# A nanobody against a putative addiction module antidote protein

The target is a putative addiction module antidote protein from Bdellovibrionales, possibly one domain of it: MAKGAEFKKYLSNKLLDPKFAAEYIVSAIEENDSDFLNQALGDVVKAHGIADLAEETGIARQAIYAMTSKKGNPTLQNINKILNAIGLEITIKAKKSAS

Here is the starting nanobody, numbered sequentially along its chain: DVQLVESGGGLVQPGGSLRLSCAASGDLRGVISMGWYRQAPGKQRELVATILSGGSTSYADSVKGRFTISRDNAKNTVYLQMNSLRPEDTAVYYCNAFLRRSGGQPYAYWGQGTLVTVSS

A model of the two together, with the target as the first chain:
């Protein structure tokens, strides 16, 4: 049903919603696959505009592209700057139940 | 591939209730969200409710308090409980799944739709 350009519009619009963007990223974190997480972050930064995020965060455009590529290695500092710029923050909570 | 099959649509009086089901099958790895959209004749498709893989839900303002989305992971089925139905809820309801697989592009799958008619 939805394809190509229509799907990109739907995804971009949903990723502008901080609640959806947060769960989109959290779902990638839960996969324990850093390449996948980097790509999920990439989808979010593209939806918000890499040039605008570079200006807001002070991170060079090339660095944003590199850190969100499949094999990127983003620093925690840069991840936090980008997330704050899009209205998100990182929180930590203790695990409650373990096997 | 993923297949989504909706069921549970039908004719109901205003104030009545229906429960829609969406059974998902196929390769379900990487699901980020599942949800319901609806499309009334001559109108654009609109989001009704979403349930994220982490369990968080969201609703269109027009259905808050009346509709509830839920998921049964053992059955790979998402439900939409629709209460206090109104004539303006009349539409074809589509189930949707957003997936992002490791190594792939994000993608959406859609069901065939199930018709809900609310008529006095």
């Amino acid at each position: 049903m939805a394809k190509g350009a229509e799907f990109k519009k739907y995804l971009s619009n949903k990723l502008l919603d901080p609640k959806f963007a947060a769960e989109y990223i959290v779902s990638a974190i839960e996969e324990n696959d850093s390449d996948f997480l980097n790509q999920a972050l990439g989808d979010v930064v593209k939806a918000h505009g890499i040039a605008d995020l570079a200006e807001e965060t002070g991170i060079a455009r090339q660095a944003i592209y590199a850190m969100t590529s499949k094999k990127g290695n983003p620093t925690l500092q840069n991840i936090n700057k980008i997330l704050n710029a899009i209205g998100l923050e990182i929180t930590i909570k203790a695990k409650k139940s373990a096997s | 591939d993923v297949q989504l099959v909706e069921s549970g649509g039908g004719l109901v009086q205003p104030g009545g209730s229906l429960r829609l089901s969406c059974a998902a099958s196929g390769d379900l790895r990487g699901v980020i969200s599942m949800g319901w959209y609806r499309q009334a004749p001559g109108k654009q498709r609109e989001l009704v409710a979403t349930i994220l893989s982490g369990g968080s839900t969201s609703y269109a303002d027009s259905v808050k308090g009346r509709f509830t989305i839920s998921r049964d992971n053992a059955k790979n089925t998402v439900y939409l409980q629709m209460n206090s139905l109104r004539p303006e809820d009349t539409a074809v309801y589509y189930c949707n799944a957003f997936l992002r697989r490791s190594g792939g592009q994000p993608y959406a799958y859609w069901g065939q739709g199930t018709l809900v008619t609310v008529s006095s």

A model's view of the interface supplied the effect of each change, so every structure and outcome was computed, not measured.

## The CDR3 loop

We began in the binder's CDR3 with serine 102 to threonine, and predicted affinity was essentially unchanged. Neither version could be placed reliably on the target, so the starting design remained the parent.

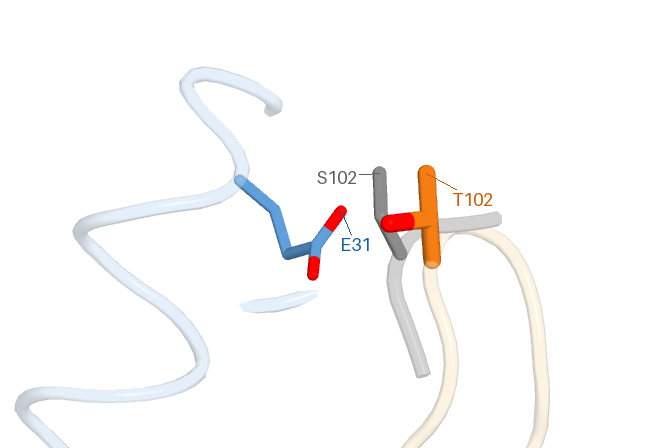
Serine 102 to threonine near target Glu31, with the old binder laid onto the new pose (old side chain gray, new orange, target blue). In every panel, a dashed line is a polar contact in that particular model; some don't hold up in repeat predictions, and the text doesn't count them.

Round two, proline 106 to alanine in the same loop, was predicted to bind more tightly and became the parent. A credible pose appeared, although Ala106 only grazed the target's Phe7 and Tyr24. Perhaps removing proline's rigid ring let the loop settle.

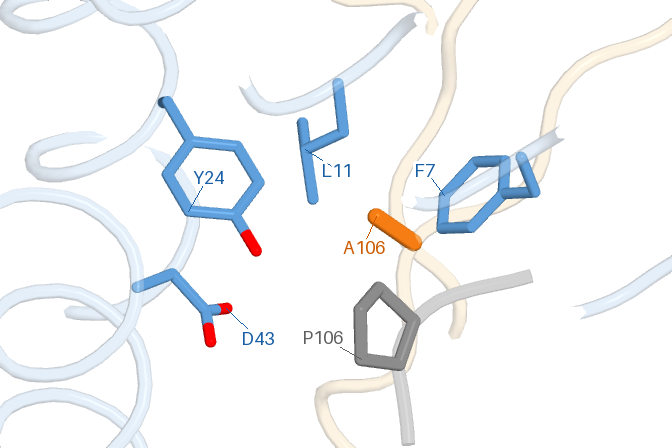
Proline 106 to alanine, with target Phe7, Leu11 and Tyr24.

Next came arginine 100 to leucine, also in CDR3. Predicted affinity was far lower, and we kept the parent. Arg100 had lain against the target's helical Tyr24, Ser27 and Ala28, hydrogen bonding to Ser27 and the Tyr24 backbone. Leucine's side chain cannot make those bonds, which may explain why the pose became uncertain.

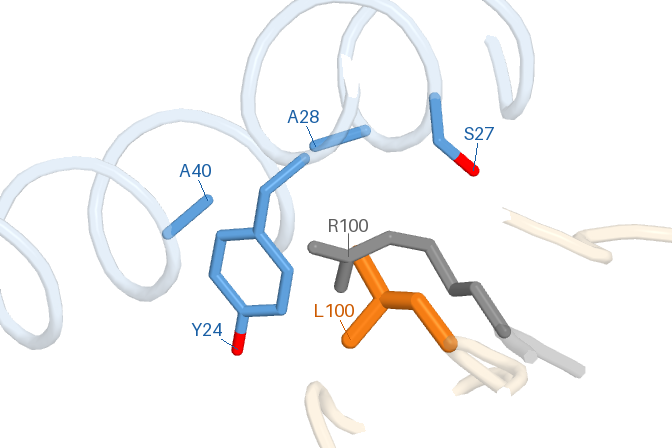
Arginine 100 to leucine, with target Tyr24, Ser27 and Ala28.

## CDR1 and CDR2 along the Glu23 helix

Round four paired isoleucine 32 to tyrosine with serine 33 to glycine in CDR1. The variant was predicted to bind much more weakly and was dropped. Both original residues had rested on target Phe20, with Ile32 also touching Glu23 and Tyr24. No dependable pose remained. Tyrosine might crowd this surface and glycine might leave a gap, but we could not separate the two.

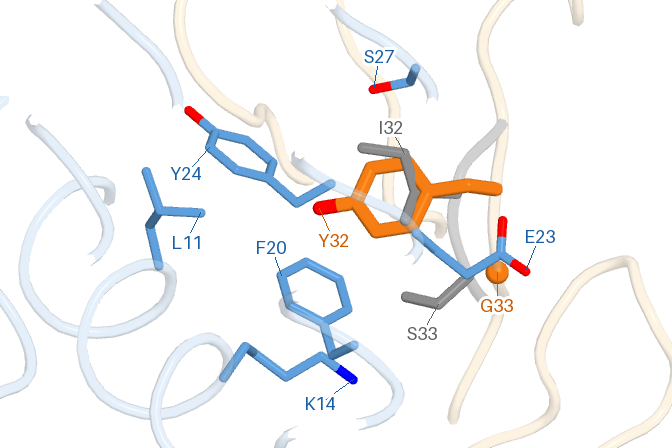
Isoleucine 32 to tyrosine and serine 33 to glycine, laid onto the parent's pose beside target Phe20, Glu23 and Tyr24.

With serine 53 to arginine in CDR2, predicted affinity was much higher, giving us a new parent. Serine had hydrogen bonded to target Glu23. Arginine lay along Glu23 and Ser27 and formed salt bridges with Glu23 and Glu30, while binder Ile32 also reached Ser27. Those glutamates sit two turns apart on one helix face, which probably suits a long, positive side chain.

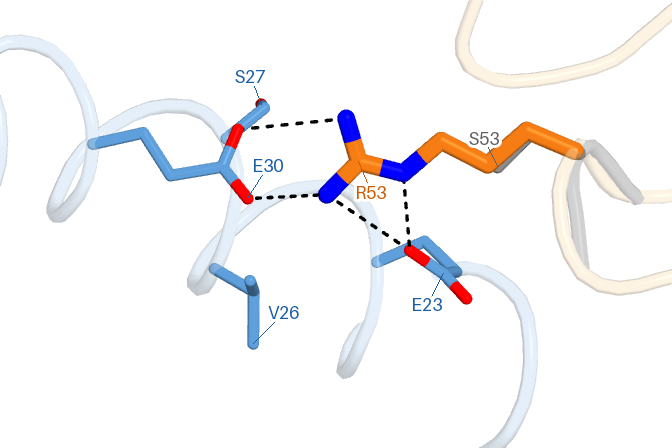
Serine 53 to arginine, with target Glu23, Ser27 and Glu30.

Back in CDR1, isoleucine 32 to valine gave far lower predicted affinity and was discarded. Valine, a carbon shorter, kept the target's Phe20, Glu23 and Tyr24 but missed Ser27. Binder Gly54 and Arg100 gained polar contacts, yet framework Tyr37 and Arg45 left target Tyr10, and Thr50 lost its bond to target Lys14. The cost may have come from that wider shift.

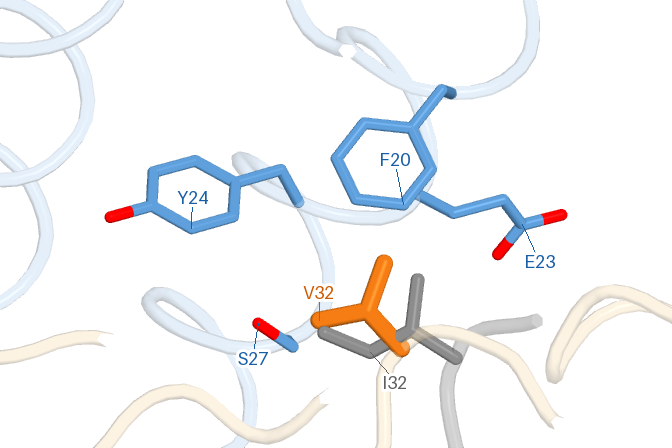
Isoleucine 32 to valine, with target Phe20, Glu23, Tyr24 and Ser27.

Round seven made threonine 50 to leucine in CDR2. This design was predicted to bind far more weakly, so the parent stood. Threonine's hydroxyl could accept a hydrogen bond from target Lys14, whereas leucine is larger and offers the charge no partner. Either difference could account for the loss of a clear pose.

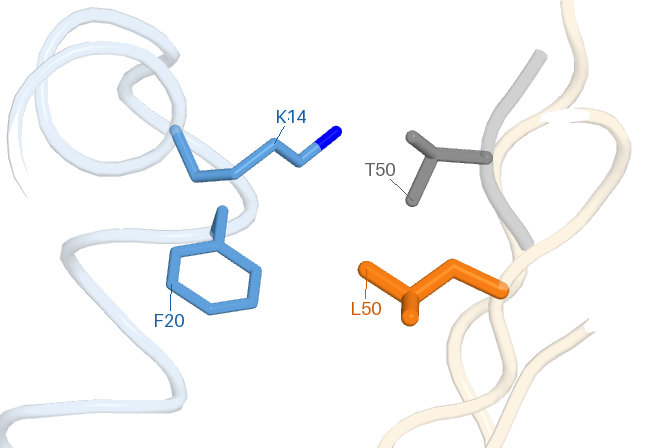
Threonine 50 to leucine, with target Lys14 and Phe20.

## CDR3 on the target's N-terminal region

We then combined phenylalanine 98 to leucine with tyrosine 109 to valine. Predicted affinity was lower, and neither was kept. Phe98 had covered the target's Phe7, Tyr10, Leu11, Lys14 and Phe20, while leucine touched Phe7, Phe20 and Tyr24. Val109 lacked tyrosine's contact with target Met1, and neighboring contacts rearranged. A broad ring plausibly fills this largely hydrophobic patch better, though the pairing left that unproven.

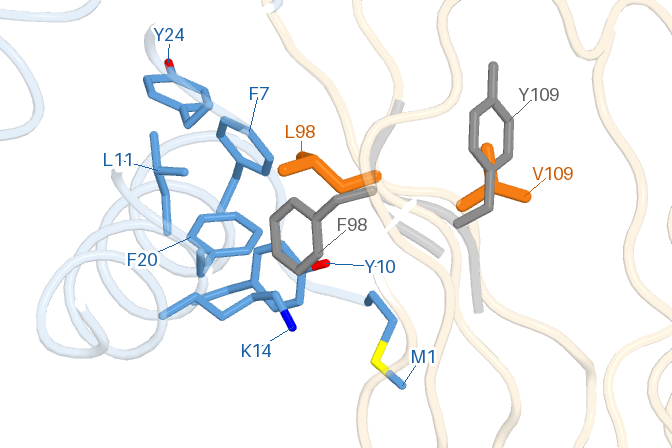
Phenylalanine 98 to leucine and tyrosine 109 to valine, with target Met1, Phe7, Tyr10 and Phe20.

Alanine 108 to aspartate was predicted to bind much more weakly and went no further. Alanine had sat against target Phe7. Aspartate instead touched and hydrogen bonded to Tyr10, and the binder's Tyr37 and Arg45 lost hold of that ring. A charge among these aromatics probably cost more than the new bond returned.

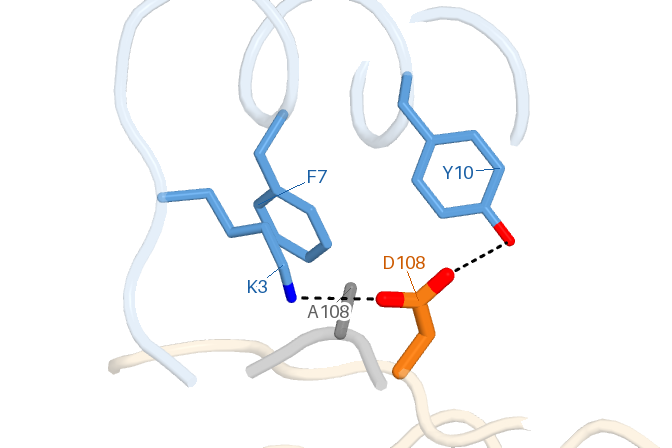
Alanine 108 to aspartate, with target Lys3, Phe7 and Tyr10.

## CDR3 around Tyr24, Glu31 and Phe36

Round ten joined glycine 103 to isoleucine with alanine 106 to phenylalanine. Predicted affinity was far lower, and both were set aside. The Gly103 backbone had hydrogen bonded to target Glu31, and Ala106 had leaned on Tyr24. With both enlarged the model found no convincing pose, and either could have been responsible.

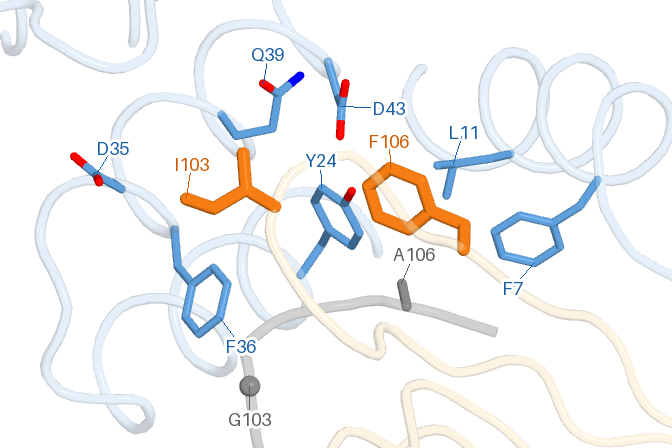
Glycine 103 to isoleucine and alanine 106 to phenylalanine, with target Phe7, Tyr24 and Phe36.

A single replacement, glycine 103 to valine, was likewise predicted to bind far more weakly and was rejected. Again there was no reliable pose. Glycine may permit a backbone turn toward Glu31 that branched residues resist. That could explain the previous round too, leaving Phe106 unjudged.

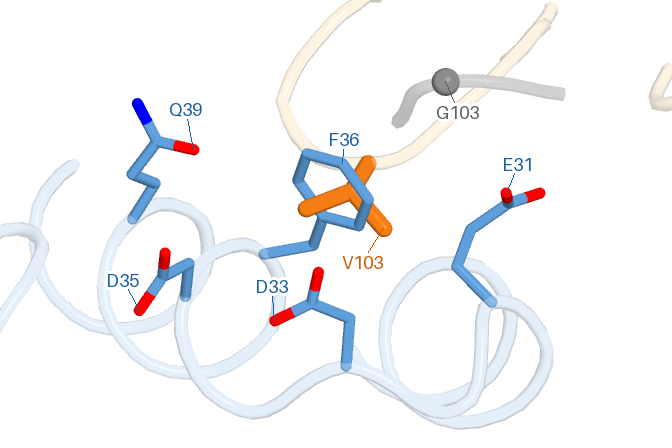
Glycine 103 to valine, laid onto the parent's pose near target Glu31 and Phe36.

Next door, glycine 104 to leucine gave much lower predicted affinity, and the parent stayed. Glycine had only brushed the target's Glu31 and Phe36. Leucine pressed against Phe36 and Gln39, while binder Ile32 slipped off Ser27. These contacts do not readily explain so large a loss.

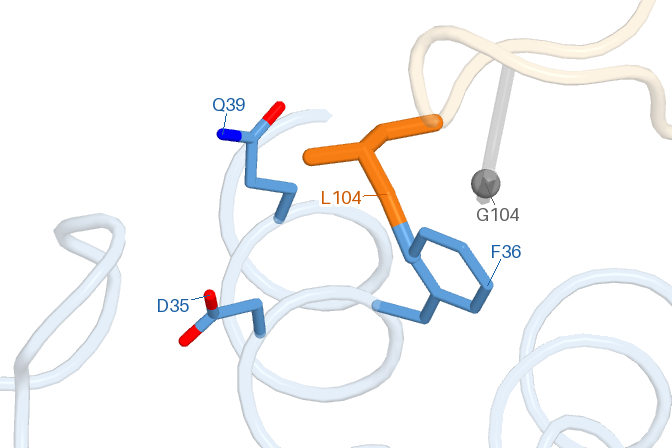
Glycine 104 to leucine, with the old binder laid onto the new pose beside target Phe36 and Gln39.

For arginine 100 to tyrosine, predicted affinity was far lower, so arginine was retained. As with leucine, the pose became uncertain. Tyrosine can hydrogen bond, but its stiff, neutral ring apparently could not stand in for arginine's flexible reach to Ser27 and the Tyr24 backbone.

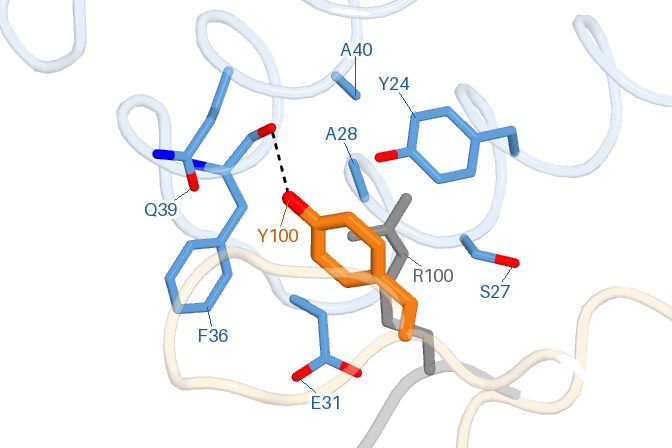
Arginine 100 to tyrosine, with target Tyr24, Ser27, Ala28 and Glu31.

## The aromatic patch and its margins

Round fourteen brought leucine 52 to valine in CDR2 and alanine 106 to valine in CDR3. Together they were predicted to bind much more tightly, and this became the parent. Val52 kept the target's Phe20 and Glu23 but released Lys19, which binder Ser56 picked up, and the Gly54 backbone bonded to Glu23. Val106 touched Phe7 as well as Tyr24. A snugger fit in either loop could be the reason. Binder Arg100 stopped packing against Tyr24 and Ile32 left Ser27, so neither contact seems essential.

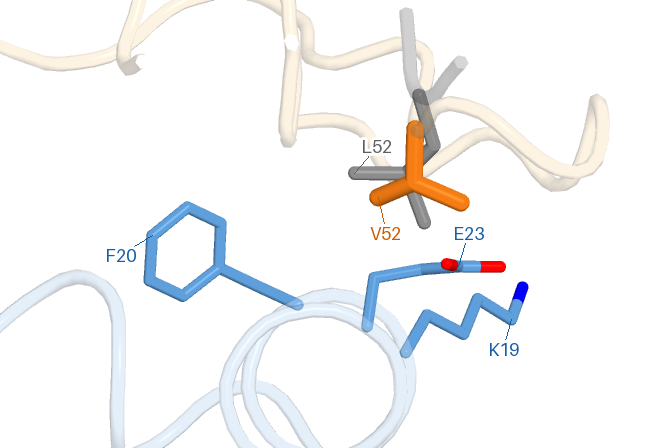
Leucine 52 to valine, with target Lys19, Phe20 and Glu23.

Returning to CDR3, glycine 104 to arginine was predicted to bind more weakly and was not adopted. Where glycine had skimmed the target, arginine met Phe36 and hydrogen bonded to Gln39, but also approached the positive Lys70. Repulsion may have contributed, though uncharged leucine had suffered too, suggesting that this position needs glycine's smallness or flexibility.

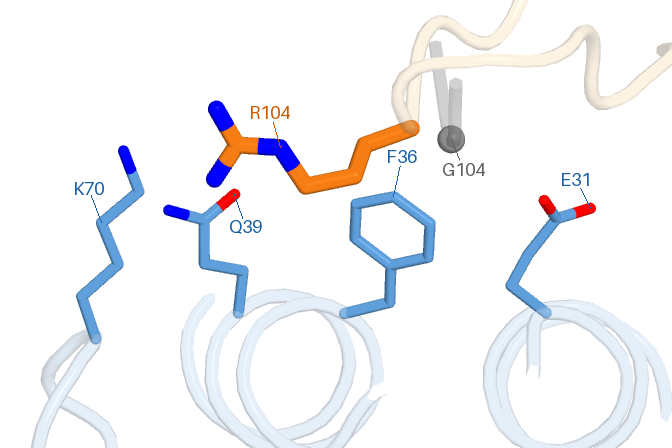
Glycine 104 to arginine, with target Phe36, Gln39 and Lys70.

With tyrosine 109 to aspartate, predicted affinity stayed about level, and the parent was kept. Aspartate gave up tyrosine's contact with target Met1, and a few contacts shifted elsewhere. Touching that terminal loop seemed dispensable, which points to position 98 as the likelier cause of the loss in round eight.

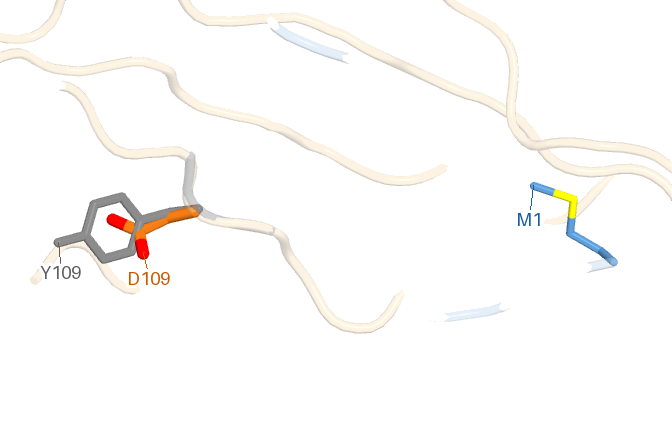
Tyrosine 109 to aspartate, with target Met1.

## What this surface asks of a binder

The best design came from round fourteen and carried Val52, Arg53 and Val106. It had a well-defined modelled interface and far higher predicted affinity than the start: DVQLVESGGGLVQPGGSLRLSCAASGDLRGVISMGWYRQAPGKQRELVATIVRGGSTSYADSVKGRFTISRDNAKNTVYLQMNSLRPEDTAVYYCNAFLRRSGGQVYAYWGQGTLVTVSS

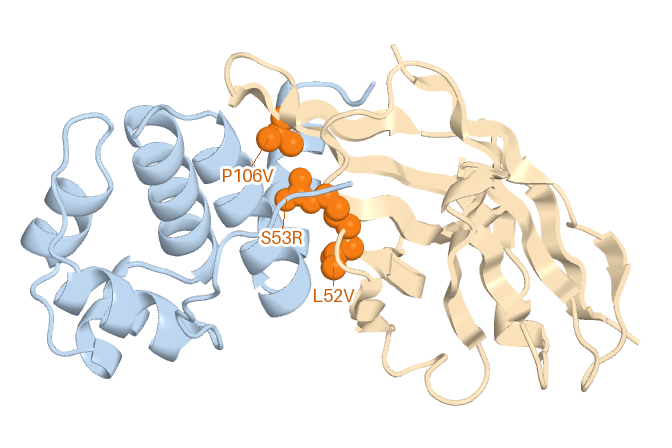
The final complex, with the target pale blue, the binder pale orange and side chains differing from the start as orange spheres.

The predictions favor well-fitted nonpolar side chains over the target's Phe7, Tyr10, Phe20 and Tyr24. On the binder, that means isoleucine at 32, alanine at 108, probably phenylalanine at 98, and the valines at 52 and 106, which were tested only together. Framework Tyr37 and Trp110 add cover for Tyr10.

Around that patch, they favor specific polar partners: Arg53 for the target's Glu23 and Glu30, Arg100 for Ser27 and the Tyr24 backbone, and Thr50 for Lys14. They argue against proline at 106, a negative charge at 108, and larger residues in place of the glycines at 103 and 104, even where these add contacts.